# Fitting a nanobody to the strands of a Rieske protein

A surface that mixes oily and charged groups poses an awkward chemical problem. Hydrocarbon side chains gain from being covered, while charges and backbone amides pay for losing water unless they find new partners. The site here, on a Rieske domain-containing protein from unclassified Candidatus Melainabacteria, offered such a mixture, mostly along β-strands. The structures and binding effects below, however believable, were only predicted and never measured.

Target sequence: MTLQIKIEKSEVNPGEAKSYQIRDVKIVVCNINGEYFALSDICSHDGGELVLTSGKLVEMCQLECPRHGARFDVKTGKAVRMPAVAPIKIYKVKVLNNVLEIEVPDV

Starting nanobody: EVQLLESGGGLVQPGGSLRLSCAASGRTLGIQSMAWFRQAPGKERELVSEINRVNTQLYADSVKGRFTISRDNSKNTLYLQMNSLKPEDTAVYYCNAKDDYRGIKSDYWGQGTLVTVSS

This is the structural model for those sequences.
């Protein structure tokens, strides 16, 4: 199955992250100064959700796990603070006018 | 109770297009997601596409790029735009709604609409 998200750019403000879920698939969409990024919303440390509904980026560019404080770089998905060591997946974001399209294959 | 009524099925040539509709009525406030399933003769029912309240969409690989699911909340209507139709798309298409009312989860199904893709 392929997960596809179509949302307006205004749904995610600069410095914010917003979670999107359907079935067992959960992703987070982040806005860094008007540039949009999409990542798995599943912490590589404990398998829990990184963002429950919406949240704010740490240091302008990182996601922080609310349970143990692991951090991930939004642009690359790399773990940047313990206890996480493995990266999380990142996904392509297409911008079409005022709409974001995010495609997650092989879900 | 939620009632689902599909429409828009019919006979179409390969390469053609159809738009299916599913009107939802009754107690619709608890609907969390809606989906299209299909069942071809002699085959099991399969998920075609699903959409939730915030426009997160799933597609079967066999229809990705050809079919588009959408929802009009003002009309409580689910759509499936089917382009570049192939004979293997021939099936009865069913509308499904997943409901959650105060923690009670229910599935509702329409009666189906037949799509035939043939020369």
């Amino acid at each position: 199955m392929t997960l596809q998200i179509k949302i307006e750019k205004s749904e995610v403000n600069p410095g914010e992250a917003k979670s999107y879920q359907i079935r067992d698939v959960k992703i987070v969409v982040c806005n860094i100064n008007g540039e949009y990024f999409a990542l798995s919303d599943i912490c590589s440390h404990d398998g829990g959700e990184l963002v429950l509904t919406s949240g704010k980026l740490v240091e302008m560019c990182q996601l922080e796990c609310p349970r143990h404080g692991a951090r991930f770089d939004v642009k690359t998905g790399k773990a940047v603070r313990m206890p996480a060591v493995a990266p999380i997946k990142i996904y392509k974001v297409k911008v079409l006018n005022n709409v974001l399209e995010i495609e997650v294959p092989d879900v | 109770e939620v009632q689902l009524l599909e429409s828009g099925g019919g006979l179409v040539q390969p390469g053609g297009s159809l738009r299916l509709s599913c009107a939802a009525s009754g107690r619709t406030l608890g609907i969390q997601s809606m989906a299209w399933f299909r069942q071809a003769p002699g085959k099991e029912r399969e998920l075609v596409s699903e959409i939730n309240r915030v426009n997160t969409q799933l597609y079967a690989d066999s229809v990705k790029g050809r079919f588009t699911i959408s929802r009009d909340n003002s009309k409580n209507t689910l759509y499936l735009q089917m382009n570049s139709l192939k004979p293997e798309d021939t099936a009865v298409y069913y509308c499904n709604a997943k409901d959650d009312y105060r923690g009670i989860k229910s599935d509702y199904w329409g009666q189906g609409t037949l799509v035939t893709v043939s020369s």

Numbering runs sequentially along each chain, without an antibody scheme. The nanobody initially met the target mainly through its second binding loop, CDR2. Every substitution was in the nanobody, and each variant was compared with the parent, the best design so far. A variant's substitutions were carried forward only if it became the parent.

## Glu50 to Arg, Thr56 to Asp

Arginine went in place of Glu50 and aspartate in place of Thr56, both in CDR2. Glu50 had rested against the target's Ile22 and formed a salt bridge with its Arg23, while Thr56 grazed the target's Ile5, Tyr20 and Ile22.

Computed binding went down sharply, and the nanobody could not be placed reliably. Like charges facing at Arg23, or a carboxylate beside oily residues, could each have been responsible.

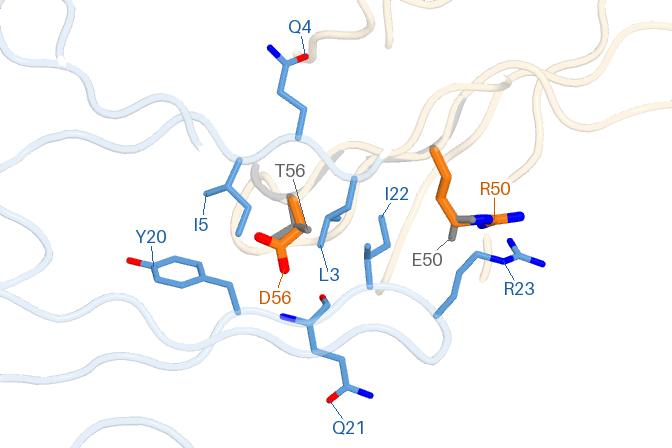
Arg50 and Asp56 overlaid on the parent's pose near target Ile5, Ile22 and Arg23, with old side chains gray, new ones orange and target residues blue. Each close-up shows one of several predicted models, with close polar atoms joined by dashes; only those that persist from model to model count as bonds in the text.

## Asn52 to Val, Leu58 to Tyr

This CDR2 variant had valine in place of Asn52, which hydrogen-bonded to the backbone of target Gln21, and tyrosine in place of Leu58, which lay against target Leu3, Ile22 and Arg23.

Computed binding fell a long way, leaving no trustworthy pose. Valine's side chain cannot hydrogen-bond, and tyrosine may have been too bulky.

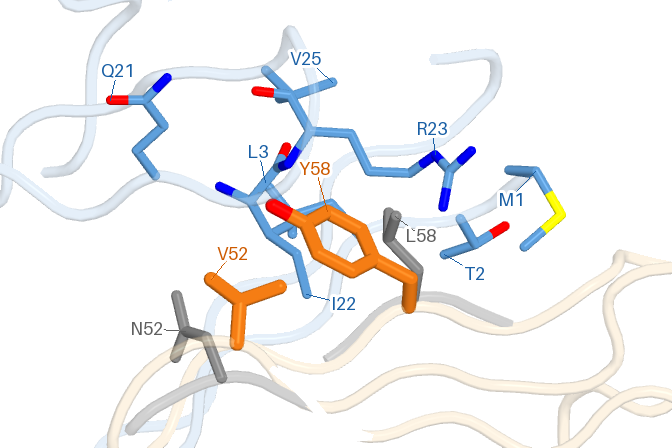
Val52 and Tyr58 overlaid near target Leu3, Gln21, Ile22 and Arg23.

## Gln57 to Ala, Leu58 to Phe

Alanine in place of Gln57, which brushed the target's Gln4 and Lys6, came with phenylalanine in place of Leu58, beside target Leu3 and Ile22.

The result was a large drop in computed binding and an uncertain placement. Phenylalanine kept the position oily, so its rigid ring may have been the difficulty, though alanine could have contributed.

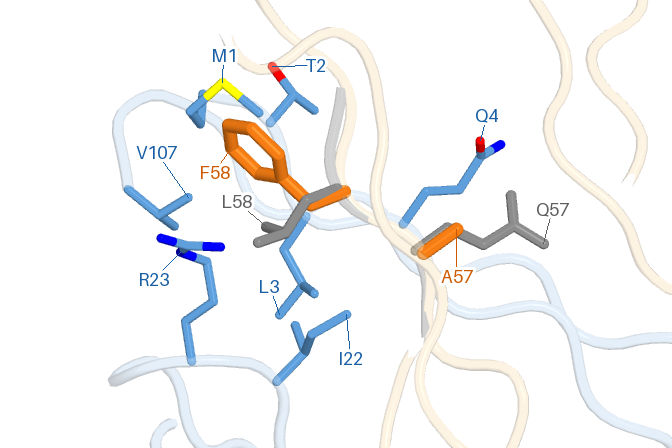
Ala57 and Phe58 overlaid near target Leu3, Gln4 and Ile22.

## Glu50 to Tyr, Ile51 to Arg

Tyrosine was put in place of Glu50, the partner of target Arg23, and arginine in place of Ile51, a CDR2 residue that just reached target Ile22.

Computed binding went far down, with no dependable pose. The pair removed a negative charge and added a positive one, probably a poor trade near Arg23.

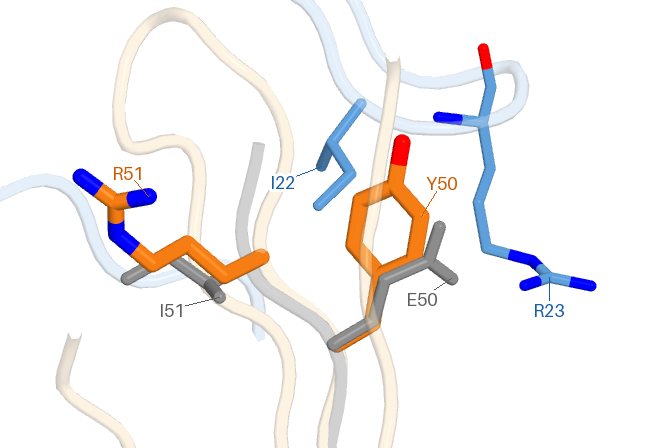
Tyr50 and Arg51 overlaid near target Ile22 and Arg23.

## Asn55 to Asp, Leu58 to Phe

Aspartate in place of CDR2's Asn55, which skimmed target Lys6, accompanied phenylalanine in place of Leu58, against target Leu3, Ile22 and Arg23.

Computed binding dropped steeply, and the complex was unresolved. Any attraction between aspartate and lysine was evidently insufficient, and suspicion of a ring at 58 grew.

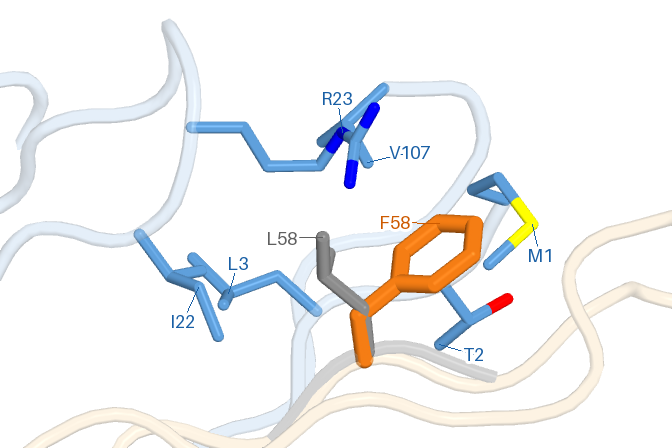
Phe58 overlaid near target Leu3, Ile22 and Arg23.

## Thr56 to Ser, Leu58 to Val

Two side chains shrank, with serine in place of Thr56 and valine in place of Leu58. Between them, the originals had touched the target's Leu3, Ile5, Tyr20, Ile22 and Arg23.

Down went computed binding, by a wide margin and without a credible pose. Together the substitutions may have left too little hydrocarbon to cover this patch.

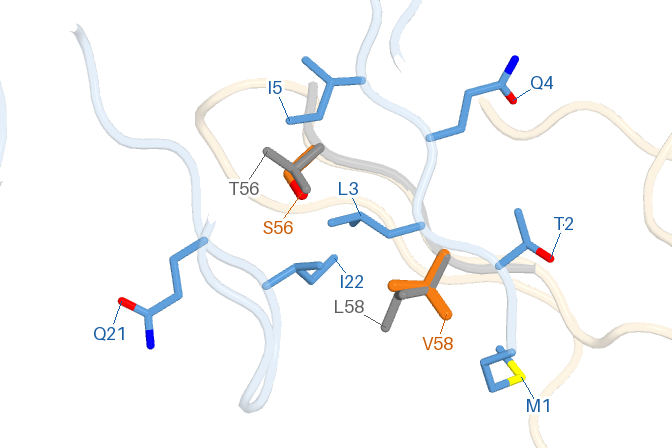
Ser56 and Val58 overlaid near target Leu3, Ile5 and Ile22.

## Asn52 to Arg, Asn55 to Lys

Arginine stood in place of Asn52, which bonded to the backbone of target Gln21, and lysine in place of Asn55, at the fringe of target Lys6.

Computed binding declined heavily, and no placement was convincing. The added positive charges may have been repelled by the target's Lys6 and Arg23.

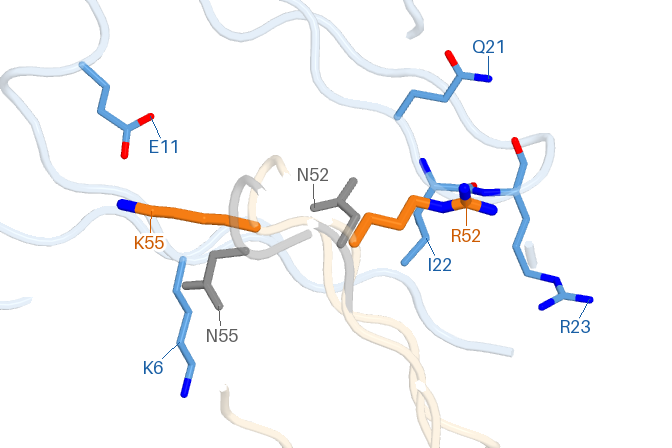
Arg52 and Lys55 overlaid near target Lys6, Gln21 and Arg23.

## Thr56 to Lys, Tyr59 to Phe

Lysine went in place of Thr56, near target Ile5, Tyr20 and Ile22, and phenylalanine in place of CDR2's Tyr59, which lightly touched target Thr2 and Gln4.

A steep fall in computed binding followed, with the pose in doubt. A charge beside oily residues seemed a likelier cause than the missing hydroxyl, though neither was tested alone.

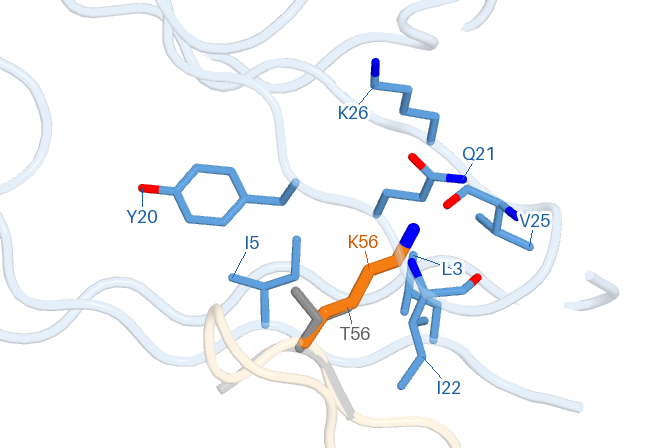
Lys56 overlaid near target Ile5, Tyr20 and Ile22.

## Glu50 to Ile, Asn52 to Thr

This variant carried isoleucine in place of Glu50 and threonine in place of Asn52, the partners of target Arg23 and the Gln21 backbone respectively.

Computed binding went down greatly, and the nanobody found no reliable position. Isoleucine might suit the target's nearby Ile22, but it cannot replace a salt bridge.

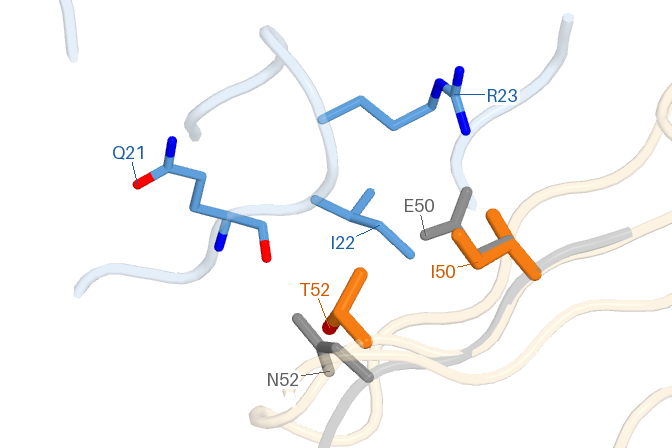
Ile50 and Thr52 overlaid near target Gln21, Ile22 and Arg23.

## Val54 to Ile, Thr56 to Tyr

Isoleucine was tried in place of Val54, a CDR2 residue with no consistent target contact, and tyrosine in place of Thr56, beside target Ile5, Tyr20 and Ile22.

Computed binding went down, less drastically, but the pose remained uncertain. Tyrosine offered nonpolar surface, perhaps in too large a shape.

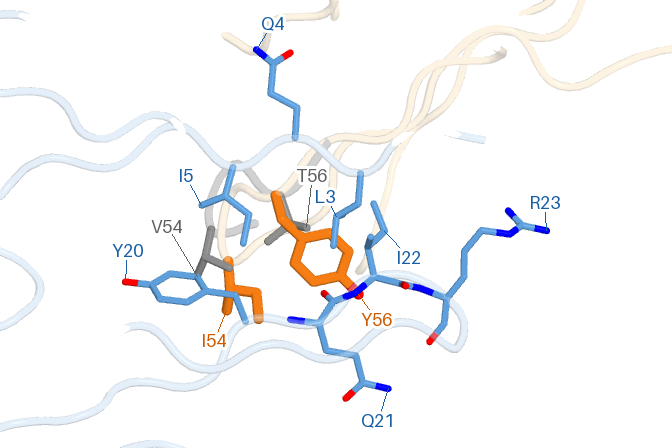
Ile54 and Tyr56 overlaid near target Ile5, Tyr20 and Ile22.

## Thr56 to Val, Leu58 to Val

Valine went in place of both Thr56, with its light hold on target Ile5, Tyr20 and Ile22, and Leu58, which met target Leu3, Ile22 and Arg23.

Computed binding went up, and this variant became the parent. Val56 nestled against the target's Ile7, Tyr20 and Ile22, and Val58 against its Leu3, Ile5 and Ile22. In the nanobody's framework, Phe37 reached target Arg23, while Asp61 came near the like-charged target Glu103.

The earlier Ser56 variant also carried Val58, so position 56 accounted for the gap between the two. Valine resembles threonine with a methyl replacing the hydroxyl, which probably suited these oily surroundings without adding bulk.

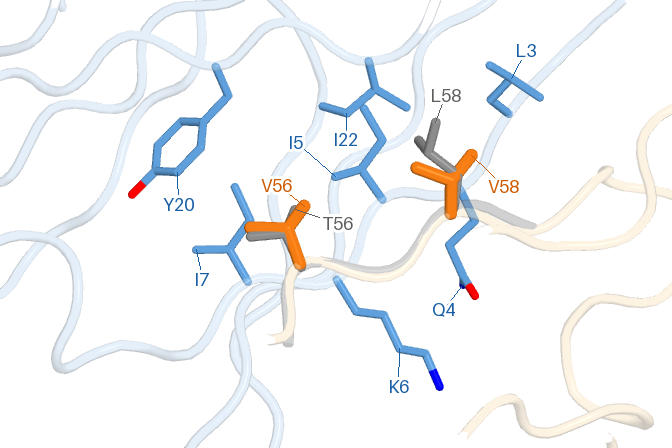
Val56 and Val58 near target Leu3, Ile5, Ile7, Tyr20 and Ile22, with the old binder laid onto the new pose.

## Val58 to Leu, Lys98 to Glu

Leucine returned in place of Val58, which touched target Leu3, Ile5 and Ile22. Glutamate went in place of Lys98, a residue of the third loop, CDR3, whose positive charge lay close to target Arg23.

Computed binding held about level. Leu58 kept Leu3 and Ile22 but lost Ile5, and Glu98 found no lasting partner. Either both substitutions mattered little or their effects cancelled.

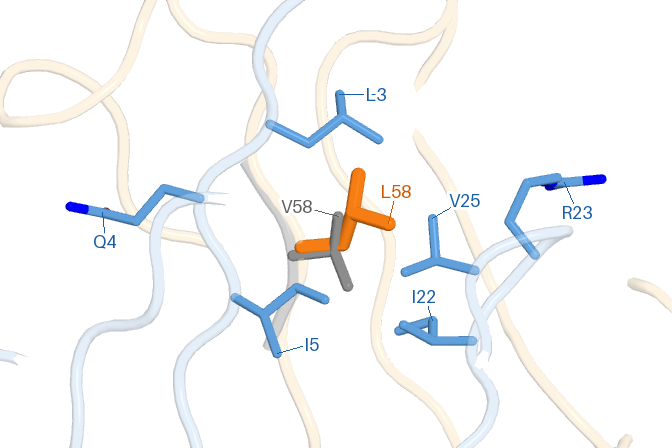
Leu58 beside target Leu3, Ile5 and Ile22.

## Gln57 to Leu, Lys98 to Leu

Leucine was put in place of both Gln57, now joined backbone to backbone with target Lys6, and Lys98, beside target Arg23.

Computed binding rose, making this the new parent. Leu57 kept the backbone hydrogen bond, and Leu98 grazed Arg23. The nanobody's Asp107 gained a salt bridge with that arginine, and its Leu47 met target Leu3. Removing the lysine may have let Arg23 settle among acidic partners, though Leu57 could share the credit.

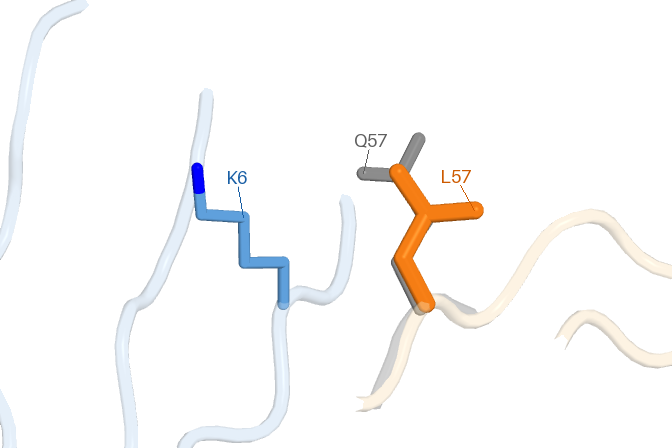
Leu57 beside target Lys6.

## Asn55 to Pro, Asp107 to Glu

Proline in place of Asn55, which brushed target Lys6, was paired with glutamate in place of CDR3's Asp107, salt-bridged to target Arg23.

Up went computed binding, and the variant took over as parent. Both new residues kept their predecessors' contacts. Elsewhere, Val54 settled against target Glu11, Val56 against target Ile22, and Leu98 against Arg23. Proline may have stiffened the loop, or glutamate's longer reach eased the salt bridge; the contacts did not distinguish these explanations.

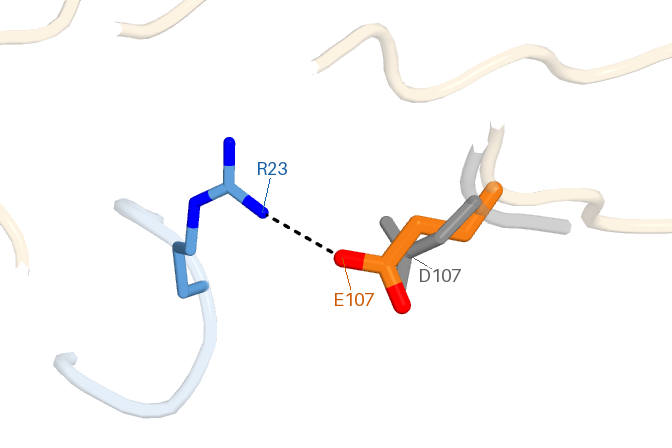
Glu107 beside target Arg23.

## Val54 to Phe, Leu57 to Val

Phenylalanine went in place of Val54, which lay against target Glu11 and Tyr20, and valine in place of Leu57, the backbone partner of target Lys6.

Computed binding went down sharply. Val57 preserved the backbone bond, but Phe54 lost Tyr20 and only skimmed Glu11, and Val56 lost target Ile22. The nanobody's Asp61 left target Glu103 and hydrogen-bonded to target Gln4, while its Lys64 formed a salt bridge with target Glu101. Those gains did not compensate, perhaps because the ring displaced the loop from the oily patch.

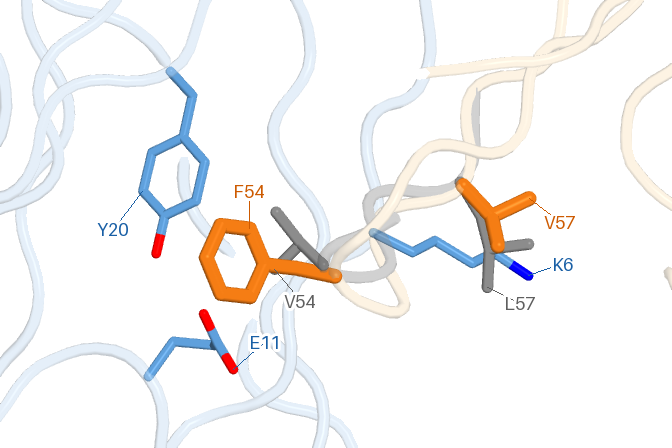
Phe54 and Val57 near target Lys6, Glu11 and Tyr20.

## Ala35 to Tyr, Val56 to Met

Tyrosine stood in place of Ala35, a first-loop (CDR1) residue just touching target Arg23, and methionine in place of Val56, against target Ile7, Tyr20 and Ile22.

Computed binding fell. Met56 kept those contacts and added target Ile5, while Tyr35 made no stable contact. The nanobody's Glu50 and Leu98 both lost Arg23, breaking the Glu50 salt bridge. Tyrosine may have crowded the arginine's space, so methionine could not be judged separately.

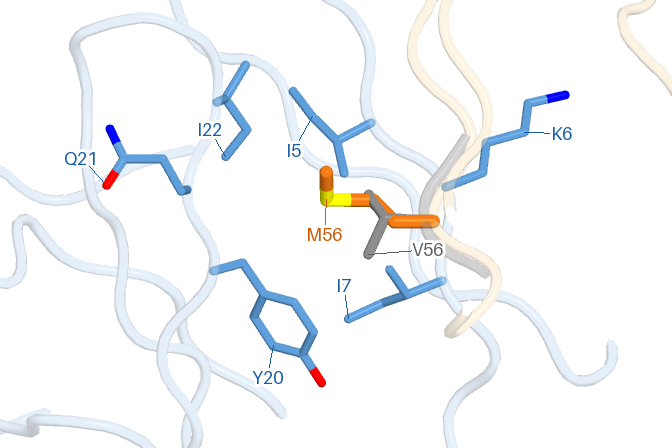
Met56 among target Ile5, Ile7, Tyr20 and Ile22.

## Val54 to His, Leu57 to Ser

Histidine was tried in place of Val54, beside target Glu11 and Tyr20, with serine in place of Leu57, bonded to the backbone of target Lys6.

The drop in computed binding was large. His54 kept Tyr20 but lost Glu11, Ser57 retained the backbone bond, and Glu50 picked up target Ile22. These modest shifts hardly explained the outcome, although a ring may have fitted poorly at 54, or serine loosened the strand.

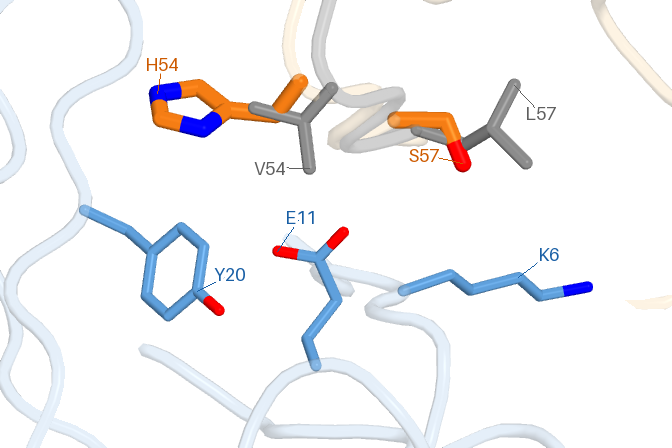
His54 and Ser57 near target Lys6, Glu11 and Tyr20.

## Ser33 to Asn, Val58 to Thr

Asparagine went in place of CDR1's Ser33, which grazed target Arg23, and threonine in place of Val58, against target Leu3, Ile5 and Ile22.

Computed binding went down. Asn33 had no regular partner, and Thr58 lost Ile5. Leucine had lost that contact too without a net penalty, so threonine's hydroxyl among oily residues was a likelier cause, if position 58 was responsible.

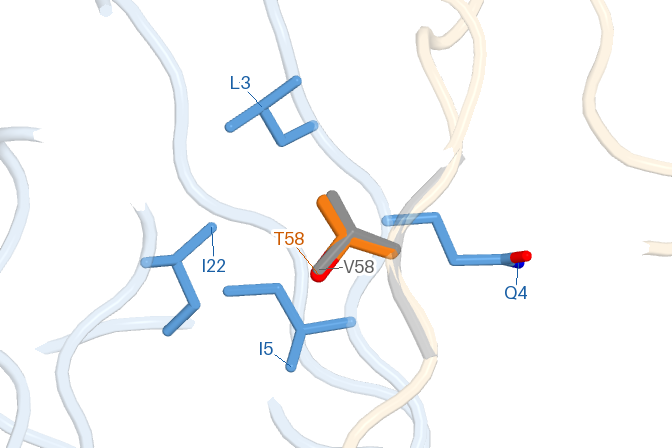
Thr58 beside target Leu3, Ile5 and Ile22.

## Val54 to Ile, Val58 to Leu

Isoleucine in place of Val54, which touched target Glu11 and Tyr20, came with leucine in place of Val58, which touched target Leu3, Ile5 and Ile22.

Computed binding was essentially unchanged. Ile54 lost Tyr20 and Leu58 lost Ile5, while Glu50 met target Ile22 and Asn52 bonded to the backbone of target Gln21. Slightly larger aliphatic side chains were apparently tolerated.

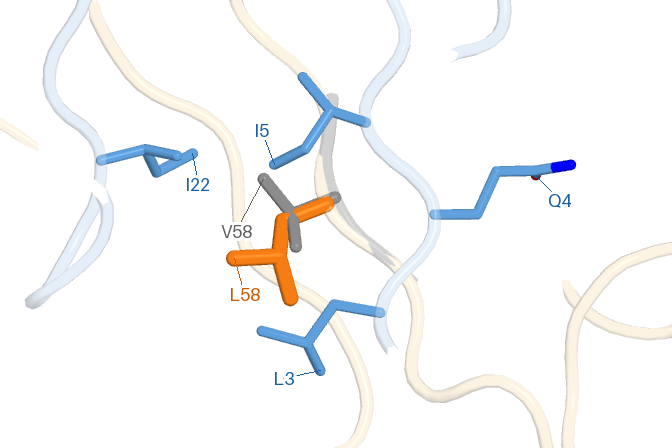
Leu58 near target Leu3, Ile5 and Ile22.

## What this target wants from a binder

The best design carried Pro55, Val56, Leu57, Val58, Leu98 and Glu107. Its computed binding was far above the starting nanobody's, and its interface was predicted with confidence.

Final nanobody: EVQLLESGGGLVQPGGSLRLSCAASGRTLGIQSMAWFRQAPGKERELVSEINRVPVLVYADSVKGRFTISRDNSKNTLYLQMNSLKPEDTAVYYCNALDDYRGIKSEYWGQGTLVTVSS

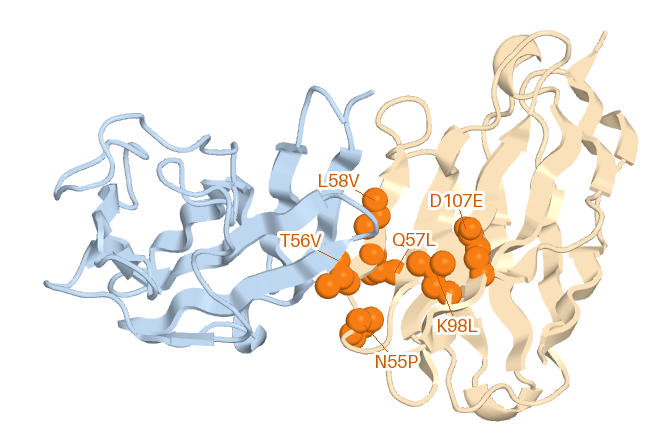
The final complex, with the target pale blue, the binder pale orange and side chains that differ from the start as orange spheres.

The predictions favored compact aliphatic side chains over the target's Leu3, Ile5, Ile7, Tyr20 and Ile22. Valine at binder position 56 had the most direct support, while 54 accepted valine or isoleucine and 58 valine or leucine. Alongside them, the backbones of binder Leu57, Tyr59 and Asp61 paired with target Lys6, Gln4 and Thr2, with Pro55 in the preceding turn.

Around the target's Arg23, the predictions favored acids at binder positions 50 and 107, a hydrogen bond from Asn96, and nonpolar cover from Phe37 and Leu98.

Although substitutions always came in pairs, the patterns argued against rings at 54, 56 or 58, charged or polar side chains on the oily patch, bulk at 35, added positive charge near the target's Lys6 and Arg23, and any loss of the binder's Glu50.